A binder for the peptidase M15 family protein from Cytophagales faces a chemically mixed site. Lysines and arginines lie among aromatic rings, small polar groups and exposed backbone, much of it in loops, so a partner must reconcile charge, hydrogen bonding and nonpolar packing on one surface. All structures and binding effects described here, however plausible, are computed rather than measured.

Target sequence: MKLTDNFFVSEVTCKCGCVLPDDIKANLKKVAKNLEVIRAEIGNKVLNINSGYRCLKHNTKVGGAKASKHMQGIATDIRCKTITPIELAKIIERLMDAGKISKGGIGVYKTFVHYDIRGYKVKF

The starting design is a helical minibinder of 68 residues: PPPPSPREAERIENMVDNAEWLVRENRRLPRRSADARWNRRDIRTILATLRARSRAGARRGIRRVLAA

In silico complex, binder last:
Amino acid sequence: MKLTDNFFVSEVTCKCGCVLPDDIKANLKKVAKNLEVIRAEIGNKVLNINSGYRCLKHNTKVGGAKASKHMQGIATDIRCKTITPIELAKIIERLMDAGKISKGGIGVYKTFVHYDIRGYKVKF
Amino acid sequence: PPPPSPREAERIENMVDNAEWLVRENRRLPRRSADARWNRRDIRTILATLRARSRAGARRGIRRVLAA
Repeated sequence: MKLTDNFFVSEVTCKCGCVLPDDIKANLKKVAKNLEVIRAEIGNKVLNINSGYRCLKHNTKVGGAKASKHMQGIATDIRCKTITPIELAKIIERLMDAGKISKGGIGVYKTFVHYDIRGYKVKF
Repeated sequence: PPPPSPREAERIENMVDNAEWLVRENRRLPRRSADARWNRRDIRTILATLRARSRAGARRGIRRVLAA
């Protein structure tokens, strides 16, 4: 089942297999719409999602904070085979600064980038 | 080891979750597939990053990834 043209519900659901609440699914669709803009900016390269929604049980198992943006369904951890995380984060920041994607958090890791739509820009 | 700052704790959490997810995903993938090899490389990178951090949450995270 598609959330958007290039992103499926299965890519963003909790890995524990729990039911996806309707409000979380609506949030994930908003995130996926932003990921579509990012995907287009990188030349329609495949944007792999390592993590999307984390339910309370799963988030607790991984030691996550109760206020995790992944628990709200507004965050994804993404990577691309042909673009380094540093370059991907620069693209995301540029799009955010230009108002082309929703303001949120950008976290740069050696193998992936965290992007969320919390409503204000923060880099970490 | 010293406890991490809140920002550092969040980063450790995200690294652990990503690595654990990749381990679980590889169980569903053909062992020799390009995607499985990519996932193993990233798992190794994350584990090395966690090992370089001298923080209590990092050690627990490594154990969890290895047990996943």

Each round mutates the baseline, the best design up to that point.

## Round 1: T49D

Binder Thr49, in helix 2, only grazes target Lys110. Once T49D is introduced, binding is expected to increase relative to the baseline. The aspartate packs against Lys110, and its negative charge probably suits that lysine, although no salt bridge is modelled. The mutation is carried forward.

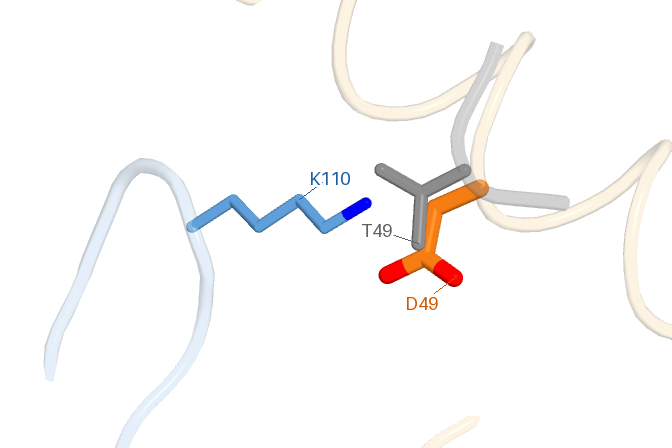
T49D beside target Lys110, with the old side chain gray, the new one orange and target residues blue. Each close-up shows one of several predicted models, with close polar atoms joined by dashes; the text counts only contacts that most of the models share.

## Round 2: N14Y+N18R

In binder helix 1, Asn14 hydrogen-bonds to target Arg54 and Tyr109, and Asn18 to target Asn50 and Asp77; both pack against target Phe112. With N14Y+N18R, the modelled complex seems far more loosely bound. No reliable pose emerges, perhaps because larger side chains disrupt this polar network, though neither mutation can be blamed individually. Both are discarded.

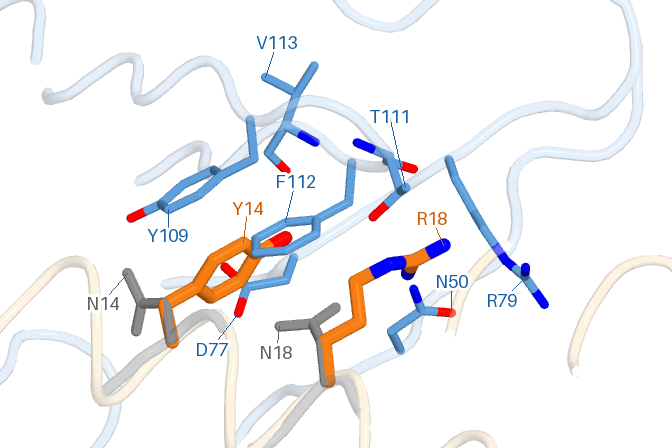
N14Y+N18R overlaid on the earlier pose, near target Asn50, Asp77, Tyr109 and Phe112.

## Round 3: N14Q+L22A

Binder Asn14, the partner of target Arg54 and Tyr109, changes together with Leu22, which brushes target Asn50 and Arg79. Predicted affinity for N14Q+L22A goes down sharply, and the binder's placement becomes uncertain. Glutamine may hold its amide too far out, but losing the leucine could also matter. The baseline stands.

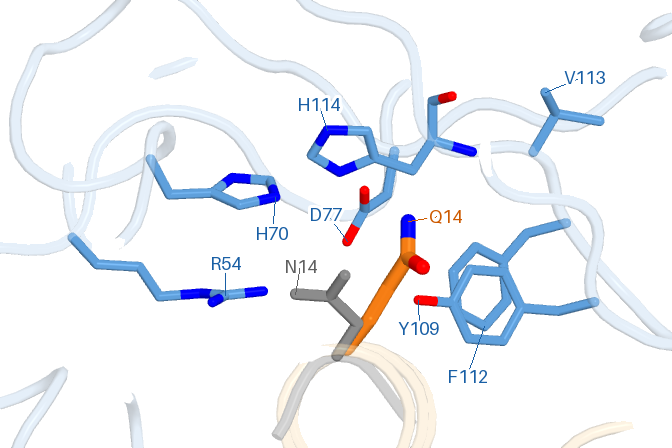
N14Q overlaid on the earlier pose, near target Arg54, Tyr109 and Phe112.

## Round 4: D35R

Binder Asp35, in helix 2, forms a salt bridge with target Lys81. Carrying D35R, the binder is predicted to bind much like the baseline. The arginine hydrogen-bonds to the backbone of target Ile49 but approaches the like-charged Arg79. New packing elsewhere, including binder Ile46 against target Phe112, may help offset the lost bridge. The mutation is not adopted.

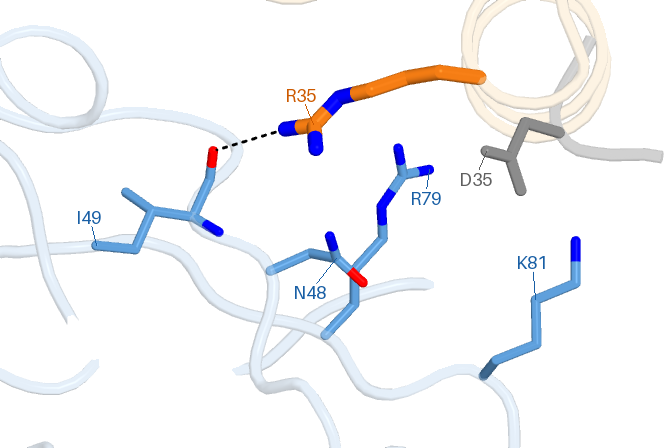
D35R among target Asn48, Ile49, Arg79 and Lys81.

## Round 5: D17S+W21Q

In helix 1, binder Asp17 forms salt bridges with target Lys15 and Arg54 and hydrogen bonds with Ser51 and His58. Binder Trp21 rests on target Lys15 and Asn50. Predicted binding under D17S+W21Q is severely impaired, leaving no dependable pose. Shrinking both side chains plausibly removes too much contact, and the pair is dropped.

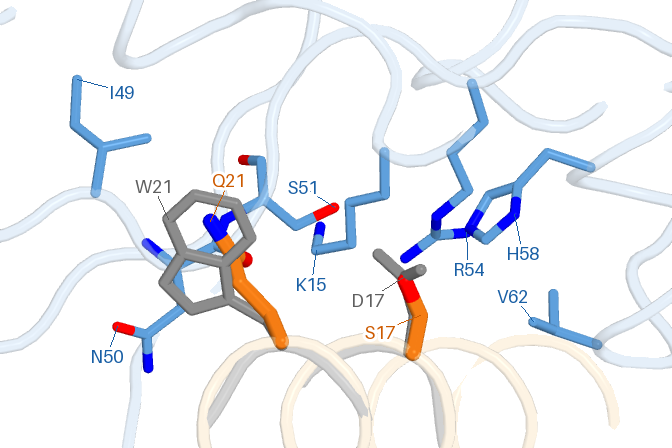
D17S+W21Q overlaid on the earlier pose, near target Lys15, Asn50, Arg54 and His58.

## Round 6: D35Y+W38D

Binder Asp35 pairs with target Lys81, while binder Trp38 lies across target Asn48, Arg79, Cys80 and Lys81. With D35Y+W38D in place, binding is expected to fall far below the baseline, and the complex cannot be modelled confidently. Loss of the broad indole surface is a likely cause, though the tyrosine may contribute. Neither mutation is kept.

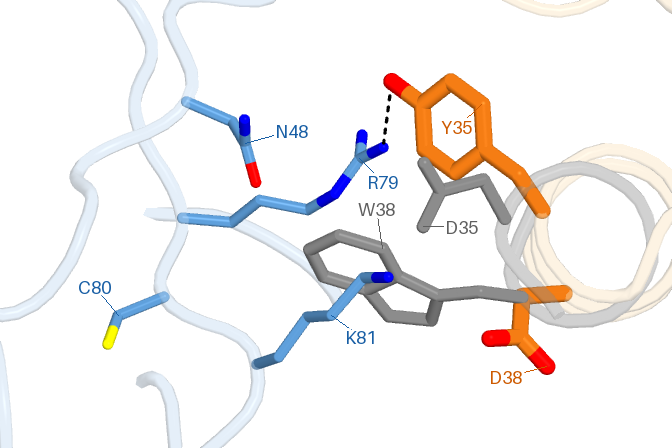
D35Y+W38D beside target Asn48, Arg79, Cys80 and Lys81.

## Round 7: M15L+D17W

Binder Met15 packs against target Tyr109; binder Asp17 bridges target Lys15 and Arg54 but sits near the like-charged Asp77. With M15L+D17W, the modelled complex seems more tightly bound. Leu15 reaches target Phe112 as well as Tyr109. Trp17 spreads over target Cys14, Lys15, Arg54, His58, Asn59 and Val62, and hydrogen-bonds to Asn59. Wider packing and relief of the repulsion may outweigh the lost salt bridges, though the mutations' shares are unresolved. Both enter the baseline.

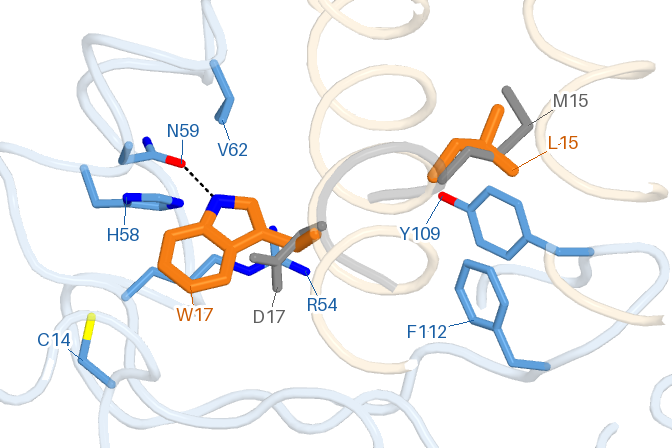
M15L+D17W among target Cys14, Arg54, His58, Tyr109 and Phe112.

## Round 8: N18F+R64G

Binder Asn18 hydrogen-bonds to target Asn50 and Asp77. Binder Arg64, in helix 3, hydrogen-bonds to target His58 and packs against Lys61 and Val62. Predicted affinity for N18F+R64G drops steeply, with no credible pose. Phenylalanine cannot replace the amide's hydrogen bonds, and glycine may weaken helix 3; either could be responsible. The baseline is unchanged.

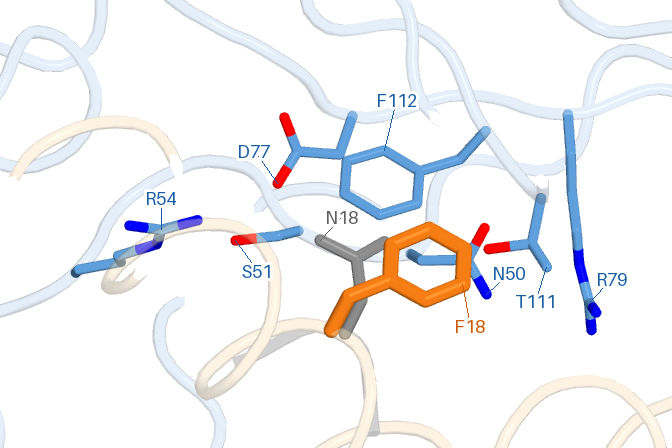
N18F near target Asn50, Asp77 and Phe112.

## Round 9: W21M

Binder Trp21 contacts target Lys15 and Asn50. Carrying W21M, the binder is predicted to bind better than the baseline. Methionine retains only the Lys15 contact, but binder Trp17 gains a hydrogen bond to target Ser51, and binder Glu10 no longer lies near the like-charged target Asp116. A slimmer nonpolar side chain may let helix 1 settle more favorably. The mutation is retained.

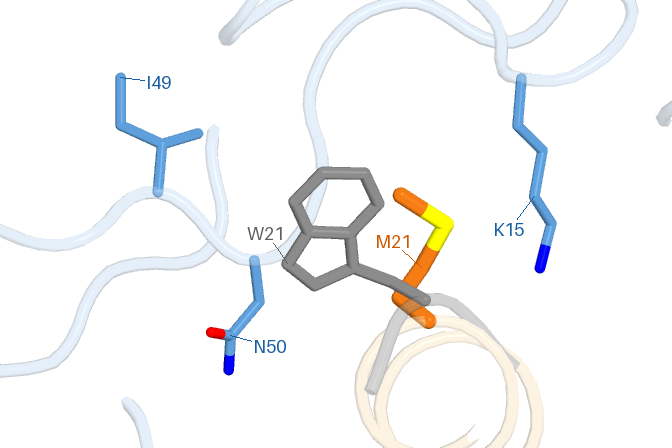
W21M beside target Lys15, Ile49 and Asn50.

## Round 10: R7Q+L15M

Binder Arg7 packs against target Phe124, and binder Leu15 against target Tyr109 and Phe112. Once R7Q+L15M is introduced, binding is expected to stay about level with the baseline. Gln7 makes no lasting contact and Met15 touches only Tyr109, while binder Asn14 gains contacts with target Asp77 and Phe112. Both positions therefore appear tolerant, hinting that Trp17 mattered more in round 7. The pair is not adopted.

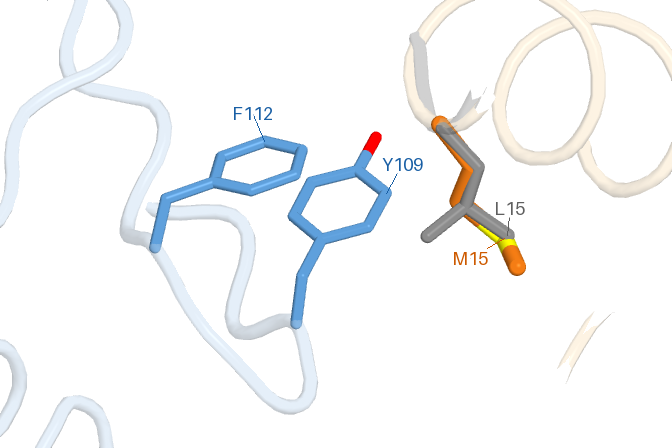
L15M beside target Tyr109 and Phe112.

## Round 11: D35R+R37L

Binder Asp35 still pairs with target Lys81, whereas binder Arg37 has no persistent target contact. Predicted binding under D35R+R37L is improved. Arg35 lies near the like-charged target Arg79 and Leu37 stays off the target, so their own contacts do not explain the gain. Elsewhere, binder Arg24 gains a hydrogen bond to the backbone of target Lys15. D35R alone was neutral on an earlier baseline, so the leucine or the altered background may matter. Both mutations are carried forward.

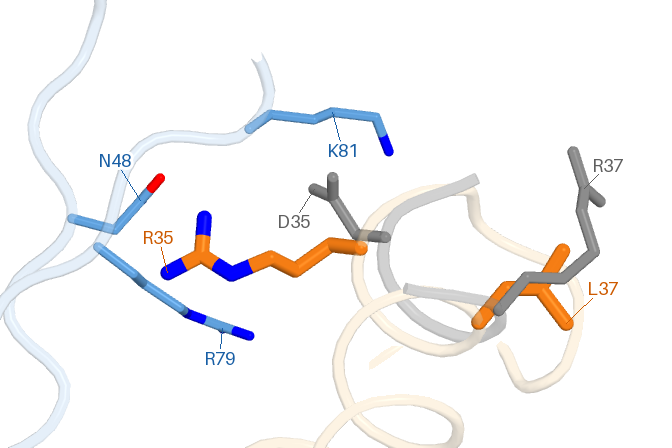
D35R+R37L with target Asn48, Arg79 and Lys81.

## Round 12: E13M+E20M

In helix 1, binder Glu13 packs against target Gly64, and binder Glu20 forms a salt bridge with target Lys15. With E13M+E20M, the modelled complex seems much more loosely bound and lacks a settled pose. Removing these negative charges beside a basic surface is a plausible cause, though their effects are not separated. The pair is discarded.

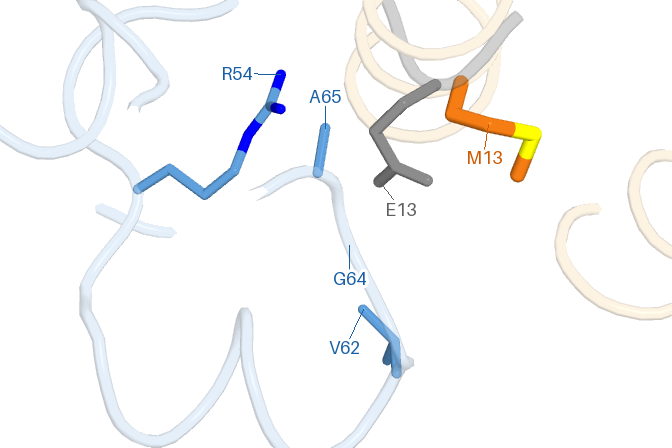
E13M overlaid on the earlier pose, near target Arg54, Val62, Gly64 and Ala65.

## Round 13: N14T

Binder Asn14 both hydrogen-bonds to and packs against target Tyr109. Predicted affinity for N14T goes down. Threonine packs against Tyr109 and Phe112 but loses the hydrogen bond, and binder Trp17 and Glu20 lose interactions with target Lys15. Together with the tyrosine and glutamine variants, this suggests that the site suits asparagine's particular reach and shape. Asn14 stays.

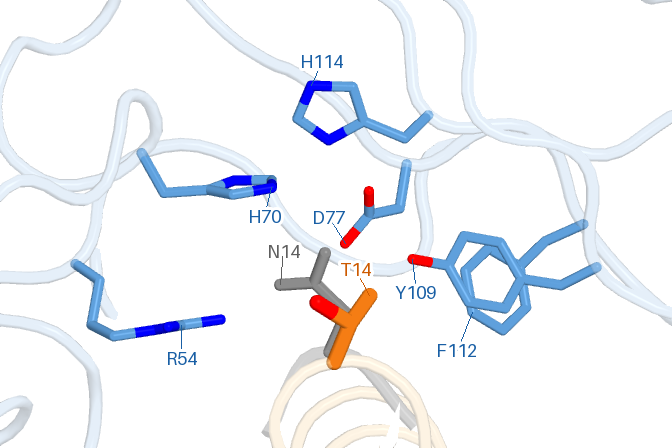
N14T among target Arg54, Asp77, Tyr109 and Phe112.

## Round 14: R11M+D49V

Binder Arg11, in helix 1, hydrogen-bonds to the backbone of target Val108 and packs against Tyr109; binder Asp49 now only skims target Lys110. Carrying R11M+D49V, the binder is predicted to bind far worse than the baseline, without a trustworthy pose. Arg11 has more contact to lose, but this pair alone cannot establish the cause. Neither mutation is kept.

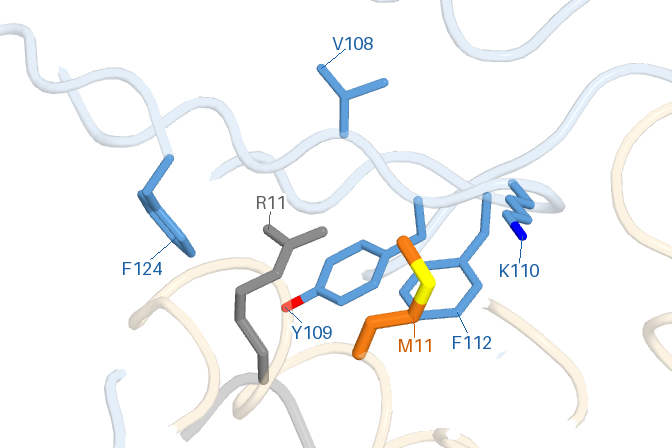
R11M overlaid on the earlier pose, near target Val108, Tyr109 and Lys110.

## Round 15: E25Q+R35Y

Binder Glu25 lightly touches target Arg79, and binder Arg35 sits near that same positive charge. Predicted binding under E25Q+R35Y is greatly impaired, and no convincing pose remains. These sparse contacts do not explain so large a loss, although tyrosine at position 35 also featured in round 6. The baseline stands.

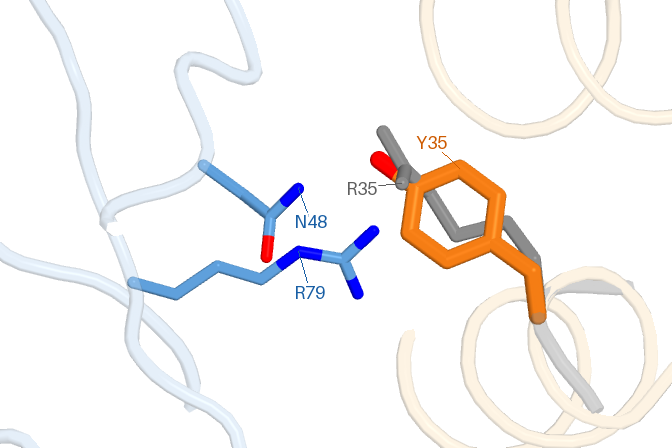
R35Y overlaid on the earlier pose, near target Asn48 and Arg79.

## Round 16: R11M

Binder Arg11, which engages target Val108 and Tyr109, now changes alone. With R11M, binding is expected to decrease drastically relative to the baseline, and the pose is again unresolved. This mutation is thus sufficient to account for round 14. Methionine offers a long nonpolar chain but cannot donate the hydrogen bond to Val108, which probably anchors the helix. Arg11 is retained.

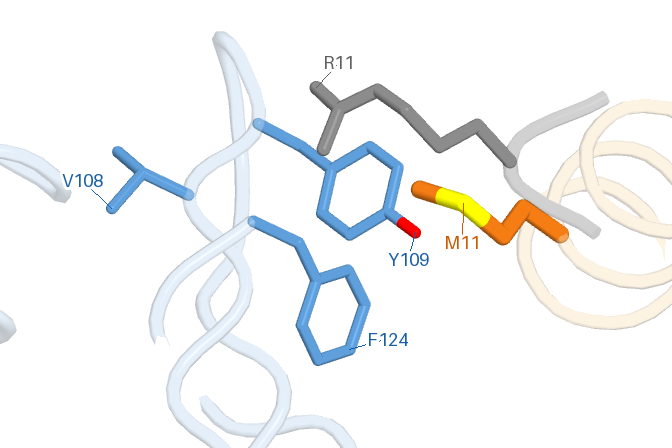
R11M overlaid on the earlier pose, near target Val108, Tyr109 and Phe124.

## What the target favors

The best design, from round 11, combines T49D, M15L, D17W, W21M, D35R and R37L. It has a confidently modelled interface and is predicted to bind far better than the starting design.

Final sequence: PPPPSPREAERIENLVWNAEMLVRENRRLPRRSARALWNRRDIRTILADLRARSRAGARRGIRRVLAA

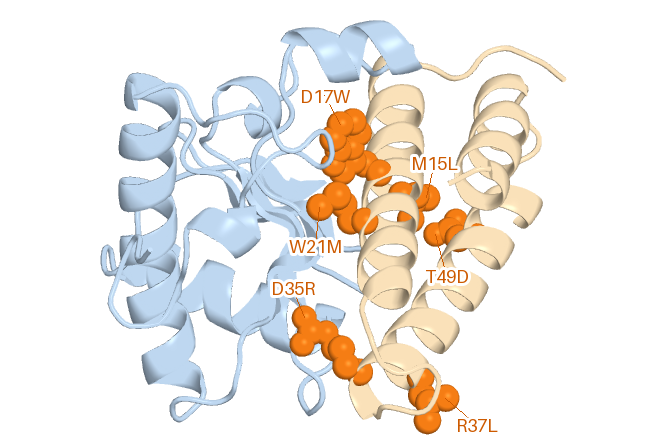
The final complex, with the target pale blue, the binder pale orange and side chains that differ from the start as orange spheres.

The predictions favor an interface built on binder helix 1, with arginine at position 11 bonding to the backbone of target Val108, asparagine at 14 engaging target Tyr109, and flexible methionine at 21 against target Lys15. Paired mutations lend less direct support to asparagine at 18 for target Asn50 and Asp77, a broad tryptophan at 17 over target Arg54 and His58, and glutamates at 13 and 20. Binder positions 7 and 15 appear more permissive.

On helix 2, the predictions favor aspartate at 49 near target Lys110 and probably tryptophan at 38 across target Arg79 and Lys81; binder Asp42 keeps its salt bridge to Arg79 but is untested. They weigh against removing the hydrogen-bond donor at 11, reshaping either asparagine, shrinking 17 and 21 together and, more tentatively, placing tyrosine at 35.